# Stepwise substitution of a minibinder against a Thermomonosporaceae thioesterase domain-containing protein

The target was a thioesterase domain-containing protein from Thermomonosporaceae.

Target sequence: MSVEAEAAELWNTLSGAELIQAIADGRFPEISDVNTHIGQVLVTAEPGRVEISWTPDEKLCNPGGTVHGGYIAMILDNAVCLAGASTCERFMPMLTLNLNVDYLRSVLAGQTYTVTGTCVHPGRTRMVSNAVITDAAGRPAAQASASVLPNKAFAR

Starting minibinder sequence: SPAARRAAFGEAGVLLDRIIELQRNPPKDESEEEENARRIRYLDKMKKAVAQAGNLSEEDREIFREVIALIERAFETGDFSLLEEAAELLKRVQ

Computed backbone of the complex, before any changes:
């Protein structure tokens, strides 16, 4: 079976959480170049919860030398969307309806953070998820709450 | 720069830890072909992480090439102590 045929089979048979774990494990290819660009590394996925490791590069910093708030929002958005997708019978990319970000501590290039997404309400057409970025000491650097919904263009 | 270096080698360290974990606890019912595809994808992730990193010195790039060579040799020969050698090298330069 070719690599492409294996990927297509996984795409059509794995649950949302299983597909995200397959990406994390390298069993399925990365689905977006922007995730690679910001340095996101998927670690684990289970229904309703995802864990991402993030060591942001200095190219993501604003002129003040800390990571730009837009990139912080982007990885939080990825986490809330993946958490929602992890509850689905089949993986679907999510559409973000709102994202509310609290910036608590500076995020520094070269430091390794854990980004945890949690789906708190896996509604059929509207999901509510939270995400948090924590440093190595367990201190929160940023958090988000969001409403997301499945992109029905990918239903199957 | 020191931050760019930490970012590149930090990401590489996380990826290598994942490679080691998957070697110890491989995916259930994985075929040899699936295992090879997974290993190739992880090496590609590491190569892209370094290629996309800003302002790495040539000295740091050579260290990274040595890390990748150790991982490739571990997979080629089945000597997985080379994965731990790669991990130790990454820790020493951080």
């Amino acid at each position: 079976m070719s690599v492409e045929a294996e990927a297509a089979e996984l795409w059509n048979t794995l649950s949302g959480a299983e597909l995200i774990q397959a990406i994390a494990d390298g069993r399925f290819p990365e689905i977006s170049d922007v995730n690679t660009h910001i340095g996101q590394v998927l670690v684990t996925a289970e229904p309703g919860r995802v864990e991402i490791s993030w060591t942001p590069d200095e190219k993501l910093c604003n002129p003040g030398g800390t990571v730009h708030g837009g990139y912080i929002a982007m990885i939080l958005d990825n986490a809330v969307c993946l958490a929602g997708a992890s509850t689905c019978e089949r993986f679907m990319p999510m559409l973000t309806l709102n994202l509310n970000v609290d910036y608590l501590r500076s995020v520094l290039a070269g430091q390794t953070y854990t980004v945890t997404g949690t789906c708190v309400h896996p509604g059929r057409t509207r999901m509510v998820s939270n995400a948090v970025i924590t440093d190595a000491a367990g201190r929160p650097a940023a958090q988000a709450s969001a409403s997301v919904l499945p992109n029905k263009a990918f239903a199957r | 720069s020191p931050a760019a270096r930490r970012a590149a080698f930090g990401e590489a360290g996380v990826l290598l830890d994942r490679i080691i974990e998957l070697q110890r606890n491989p995916p259930k019912d994985e075929s040899e072909e699936e295992e090879n595809a997974r290993r190739i994808r992880y090496l590609d992730k590491m190569k892209k992480a370094v290629a996309q990193a800003g302002n790495l010195s040539e000295e740091d790039r050579e260290i990274f090439r040595e890390v990748i060579a150790l991982i490739e040799r571990a997979f080629e020969t089945g000597d997985f102590s080379l994965l731990e050698e790669a991990a130790e090298l990454l820790k020493r330069v951080q």

All structures and effects on binding were computed rather than measured, with each outcome reflecting how a structure prediction model judged the interface.

1. The substitution E11F, in the binder's first helix, was predicted to impair binding. Glu11 had rested against Gly39 and Val41 of the target, whereas the phenylalanine variant could not be placed reliably. A hydrophobic residue might be expected to suit this small nonpolar patch, but the rigid aromatic ring may have been too bulky. The starting design remained the parent sequence.

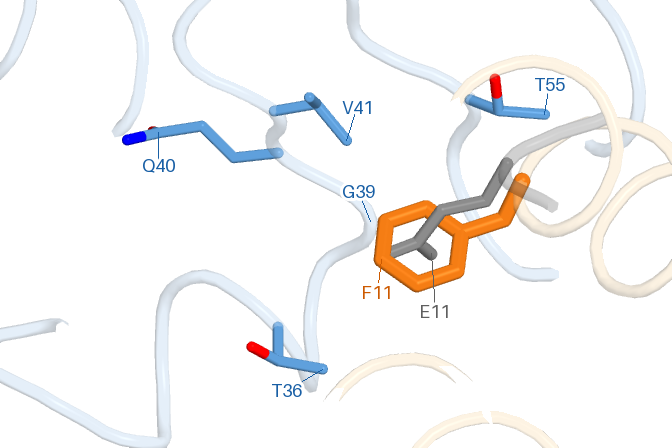
E11F is shown near target Gly39, Val41 and Thr55, with the old side chain in gray, the new one in orange and the target's residues in blue. Throughout, dashed lines are the polar contacts of just the one model drawn; the text goes by what most predictions agree on, which may be fewer bonds.

2. When R6S and R41E were introduced together, predicted affinity fell sharply. In the first helix, Arg6 had touched target Gly110. In the second, Arg41 had hydrogen-bonded to the backbone of target Gly26 and Arg27 while lying against Gly26, Phe28 and Pro29. No dependable complex emerged, and the pair was discarded. A glutamate side chain cannot donate hydrogen bonds as arginine does, which offered one explanation, although the two substitutions were not separated.

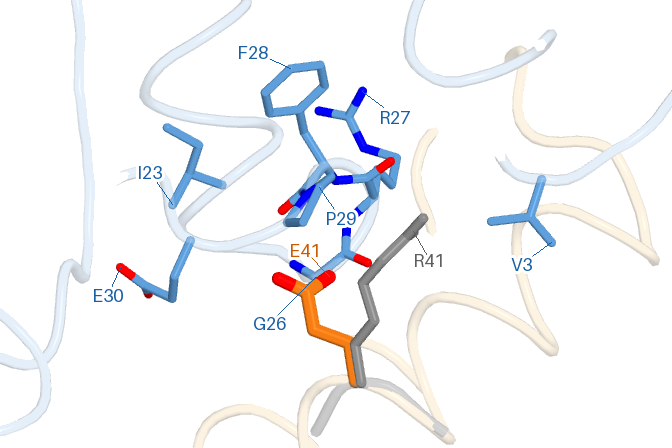
R41E is shown on the parent's pose, beside target Gly26, Arg27, Phe28, Pro29 and Glu30.

3. Predicted binding was greatly reduced by G10E. Gly10, in the first helix, had only grazed target Thr55, and with glutamate there the binder's position became uncertain. The helix probably passed too close to the target at this point to accommodate a long, charged side chain. Glycine was retained.

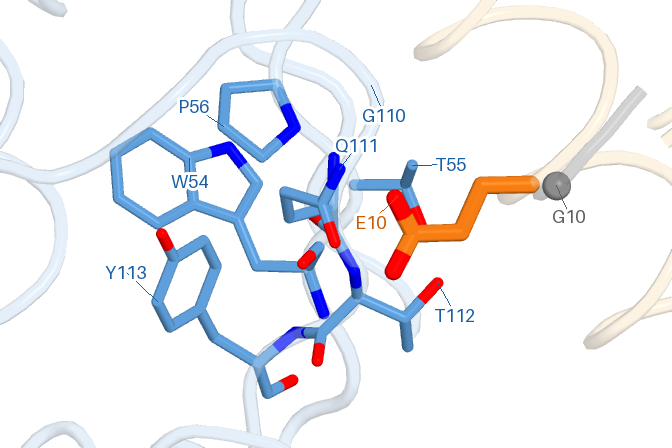
G10E is overlaid on the parent's pose, near target Trp54, Thr55, Pro56 and Gly110.

4. The second-helix substitutions E34I and R38D were together predicted to impair binding severely and were not kept. Binder Glu34 had sat near the like charge of target Glu6, and Arg38 had packed against target Asp25 and Gly26. The variant had no well-defined binding mode. Any relief of repulsion at position 34 may have been outweighed by placing a new carboxylate beside target Asp25, but neither change was examined alone.

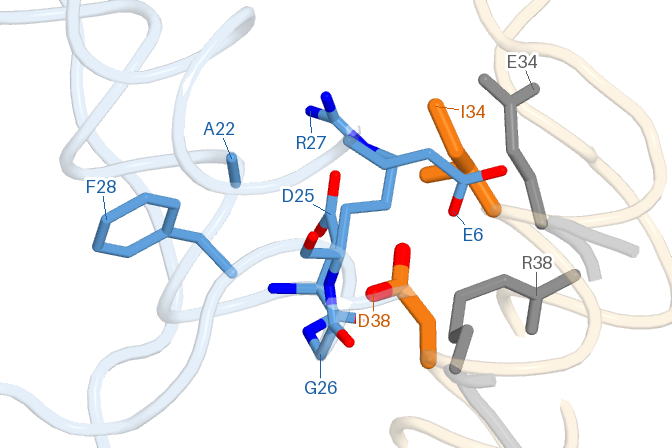
E34I and R38D are drawn on the parent's pose with target Glu6, Asp25, Gly26 and Arg27.

5. Predicted affinity fell with the combination of R18K and N55W. Arg18, in the first helix, had formed a salt bridge with target Asp25 and a hydrogen bond to the backbone of target Val43, while the binder's loop residue Asn55 had scarcely reached target Glu58. The variant could not be positioned with confidence. Lysine preserved the charge but may have been less able to engage two partners at once, and the large tryptophan could also have contributed. The parent sequence stayed as it was.

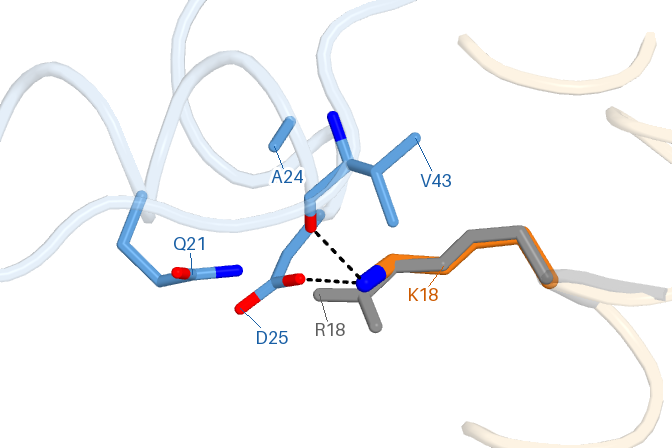
R18K is shown with target Gln21, Ala24, Asp25 and Val43.

6. Predicted binding was greatly improved by A4S and E11L, both in the first helix. Ala4 had leaned on target Glu58, whereas Ser4 hydrogen-bonded to target Asp57. Leu11 packed against target Gly39 and Thr55, where glutamate had met Gly39 and Val41. Elsewhere, binder Arg18 gained a hydrogen bond to the backbone of target Ala24. Binder Ala3 and Arg38 lost their packing on target Ala109 and Asp25, respectively, and binder Lys45 lost its bond to the backbone of target Ile23. The gain could have come from the new hydroxyl, from placing a moderately sized aliphatic group on a nonpolar patch, or from both. The two substitutions entered the parent sequence together.

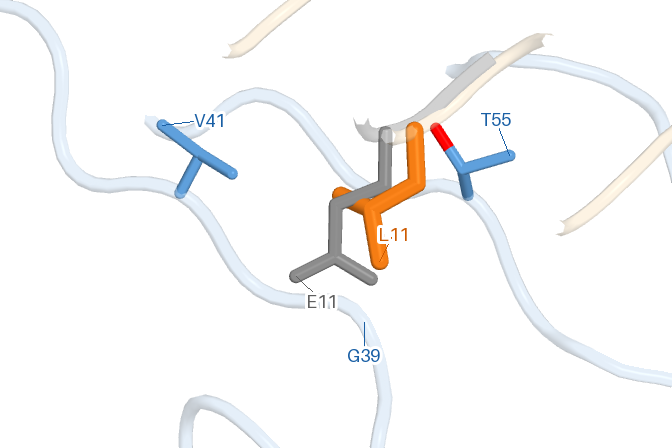
E11L is shown beside target Gly39, Val41 and Thr55.

7. With K45R, in the second helix, predicted affinity fell steeply. Arginine kept the salt bridge that lysine had made with target Glu30 and also packed against that residue. However, binder Leu11 lost contact with target Thr55, binder Arg18 lost its hydrogen bond to the backbone of target Val43, and binder Arg41 ceased to pack on target Gly26. The larger guanidinium group may have shifted the binder enough to loosen both helices, despite the conserved charge. Lys45 was kept.

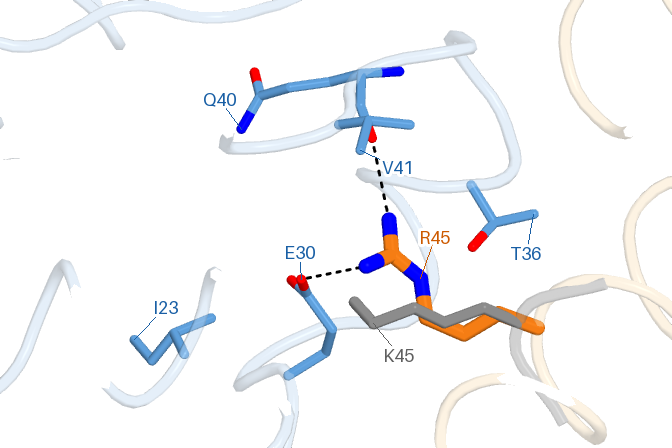
K45R is shown among target Ile23, Glu30, Thr36, Gln40 and Val41.

8. L11F was predicted to impair binding strongly. Leucine had fitted against target Gly39 and Thr55, but phenylalanine left the complex without a trustworthy arrangement. Together with step 1, this suggested that hydrophobicity alone was insufficient at position 11 and that size and shape also mattered. Leucine stayed in the parent sequence.

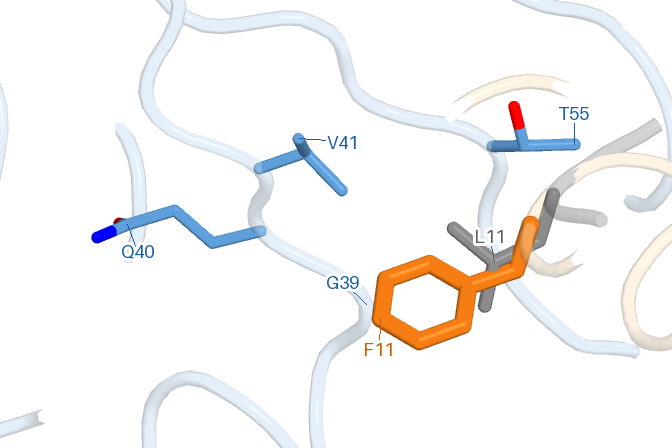
L11F is shown near target Gly39, Gln40, Val41 and Thr55.

9. Predicted affinity rose with Y42L, in the second helix. Tyr42 had hydrogen-bonded to the backbone of target Ala24 and packed against target Asp25 and Gly26, and leucine preserved only the packing. In the binder's first helix, Ala3 regained contact with target Ala109, Arg6 formed a hydrogen bond to the backbone of target Gly110, and Ala7 reached target Thr55. Meanwhile, binder Leu11 and Arg18 lost packing on target Thr55 and Val43, respectively. The smaller side chain may have let the binder settle in a way that more than repaid the missing hydrogen bond. Y42L was carried forward.

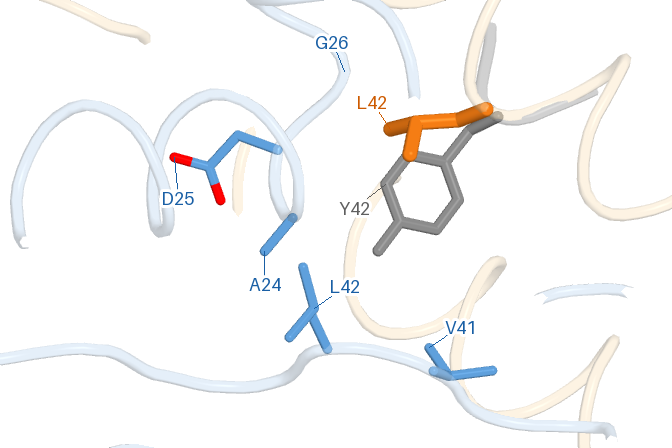
Y42L is shown with target Ala24, Asp25, Gly26 and Val41.

10. Predicted binding was much reduced by K45M. In the parent sequence, Lys45 had paired with target Glu30 and hydrogen-bonded to the backbone of target Ile23. Methionine, similar in length but uncharged, could supply neither interaction, and no convincing complex was obtained. Read alongside step 7, the result implied that this site needed both a positive charge and the slender shape of lysine. The substitution was dropped.

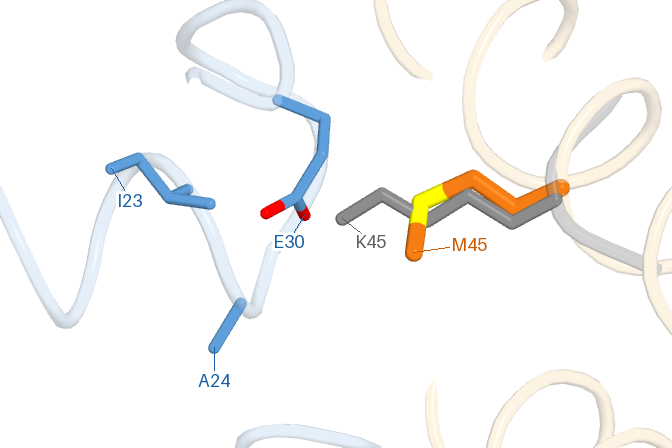
K45M is overlaid on the parent's pose, next to target Ile23, Ala24 and Glu30.

11. At the binder's N-terminus, S1N was predicted to impair binding. Serine and asparagine each hydrogen-bonded to target Glu58, so the contacts did not explain the difference. Ser1 was retained.

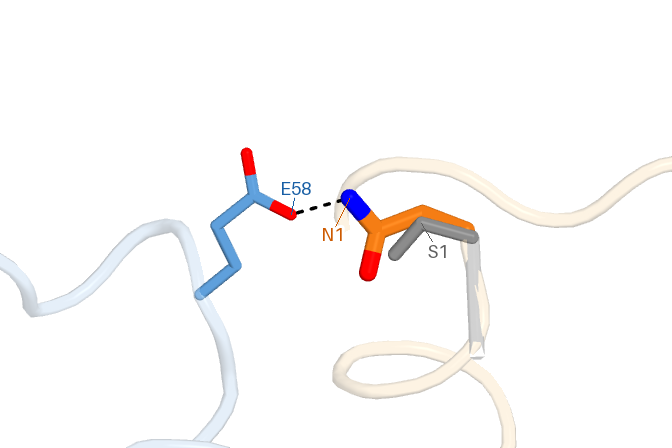
S1N is shown beside target Glu58.

12. Pairing R18K with R41E caused a large fall in predicted affinity. Binder Arg18 had engaged target Asp25 and the backbone of Val43, while binder Arg41 had held the target loop from Gly26 to Pro29. The variant could not be reliably located on the target, plausibly because each helix had lost an anchor, and it was set aside. The result agreed with steps 2 and 5, but again isolated neither substitution.

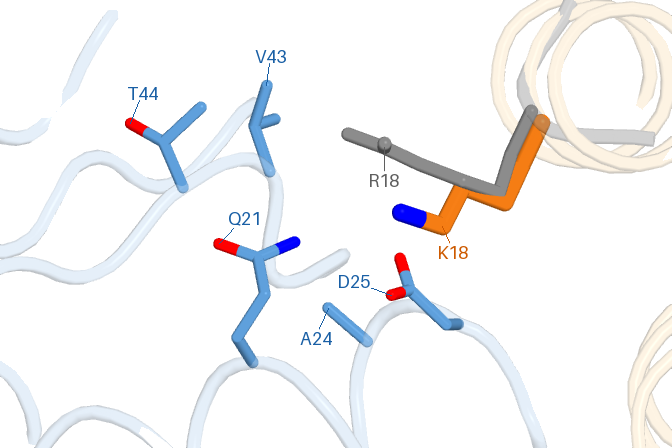
R18K is drawn on the parent's pose with target Ala24, Asp25, Val43 and Thr44.

13. L16V, in the first helix, was predicted to improve binding. Neither leucine nor valine made a persistent contact with the target, and the only change elsewhere was the loss of a hydrogen bond between binder Ser4 and target Glu58. The contacts therefore did not account for the gain, although an indirect effect on the packing of the binder's own helices was conceivable. Val16 joined the parent sequence.

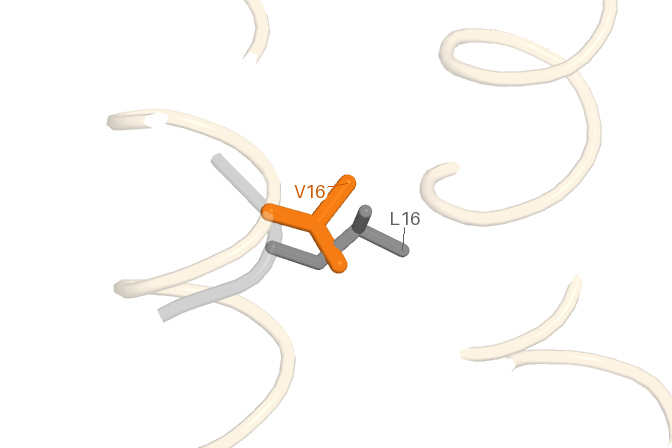
L16V is shown with no target residue close enough to be drawn.

14. Predicted binding was substantially reduced by L22R, also in the first helix. Leu22 had lain against target Asp25, and arginine kept that contact while adding a salt bridge. Binder Ser4 also gained packing and a hydrogen bond with target Glu58. However, binder Leu15 lost contact with target Val41, and binder Arg18 lost both its packing on target Asp25 and its bond to the backbone of target Val43. The new arginine may have competed with Arg18 for the same aspartate, disturbing a more valuable arrangement. Leucine was kept.

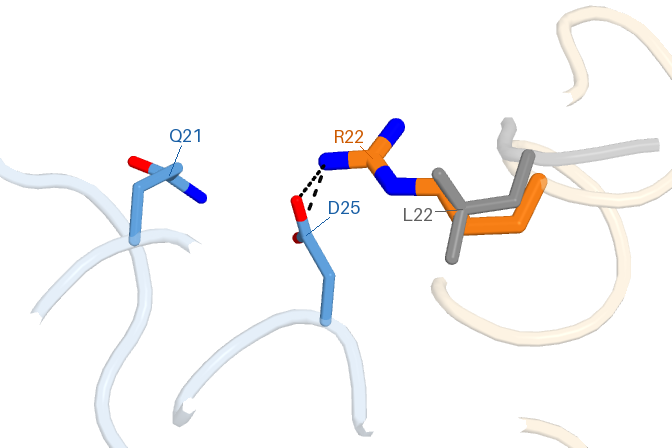
L22R is shown near target Gln21 and Asp25.

15. With R41N, predicted affinity fell markedly. Asparagine still touched target Gly26 and hydrogen-bonded to its backbone, but it lacked arginine's bond to the backbone of target Arg27 and its packing on Phe28 and Pro29. Binder Leu15 and Arg18 also lost packing on target Val41 and Asp25, respectively. New contacts from binder Ser4 to target Glu58 and from binder Val14 to target Ser53 did not compensate. This step isolated position 41 and suggested that arginine's length was needed to span the target loop. The substitution was not adopted.

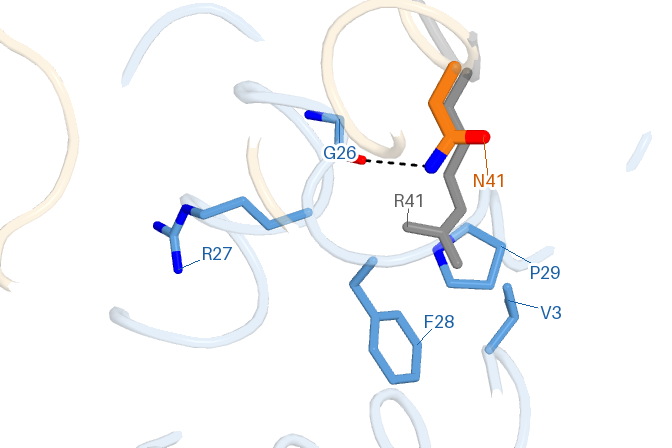
R41N is shown with target Gly26, Arg27, Phe28 and Pro29.

The best design overall was that of step 13, which carried A4S, E11L, L16V and Y42L. Its predicted binding was greatly improved over that of the starting design, and its interface was modelled with confidence.

Final minibinder sequence: SPASRRAAFGLAGVLVDRIIELQRNPPKDESEEEENARRIRLLDKMKKAVAQAGNLSEEDREIFREVIALIERAFETGDFSLLEEAAELLKRVQ

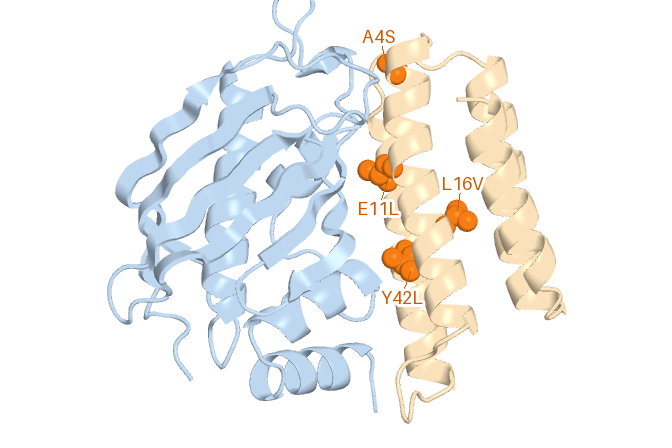
The whole final complex is shown with the target in pale blue, the binder in pale orange and the side chains that differ from the start as orange spheres.

Taken together, the predictions favored a binder that presented three basic side chains from two helices. Arg18 linked target Asp25 with the backbone of Val43, Arg41 lay along the target loop from Gly26 to Pro29, and Lys45 joined target Glu30 with the backbone of Ile23. Single substitutions supported the choices at positions 41 and 45, whereas Arg18 was only ever changed in combination. Around these residues, aliphatic side chains were favored, with binder Leu11, Val14 and Leu15 covering target Val41, and binder Leu22 and Leu42 resting against target Asp25. Small residues suited the binder's N-terminal region, where Ser1 and Ser4 hydrogen-bonded to target Glu58 and Asp57, and Gly10 probably allowed a close approach to target Thr55. Valine was preferred to leucine at position 16, away from the interface.

The predictions disfavored phenylalanine at binder position 11, glutamate at position 10, a shorter side chain at position 41, and arginine or methionine at position 45. Acidic residues at positions 38 and 41 also appeared unsuitable, although they were tried only in pairs of substitutions. An added local contact, such as the salt bridge from Arg22, was disfavored when it came at the expense of the network already in place.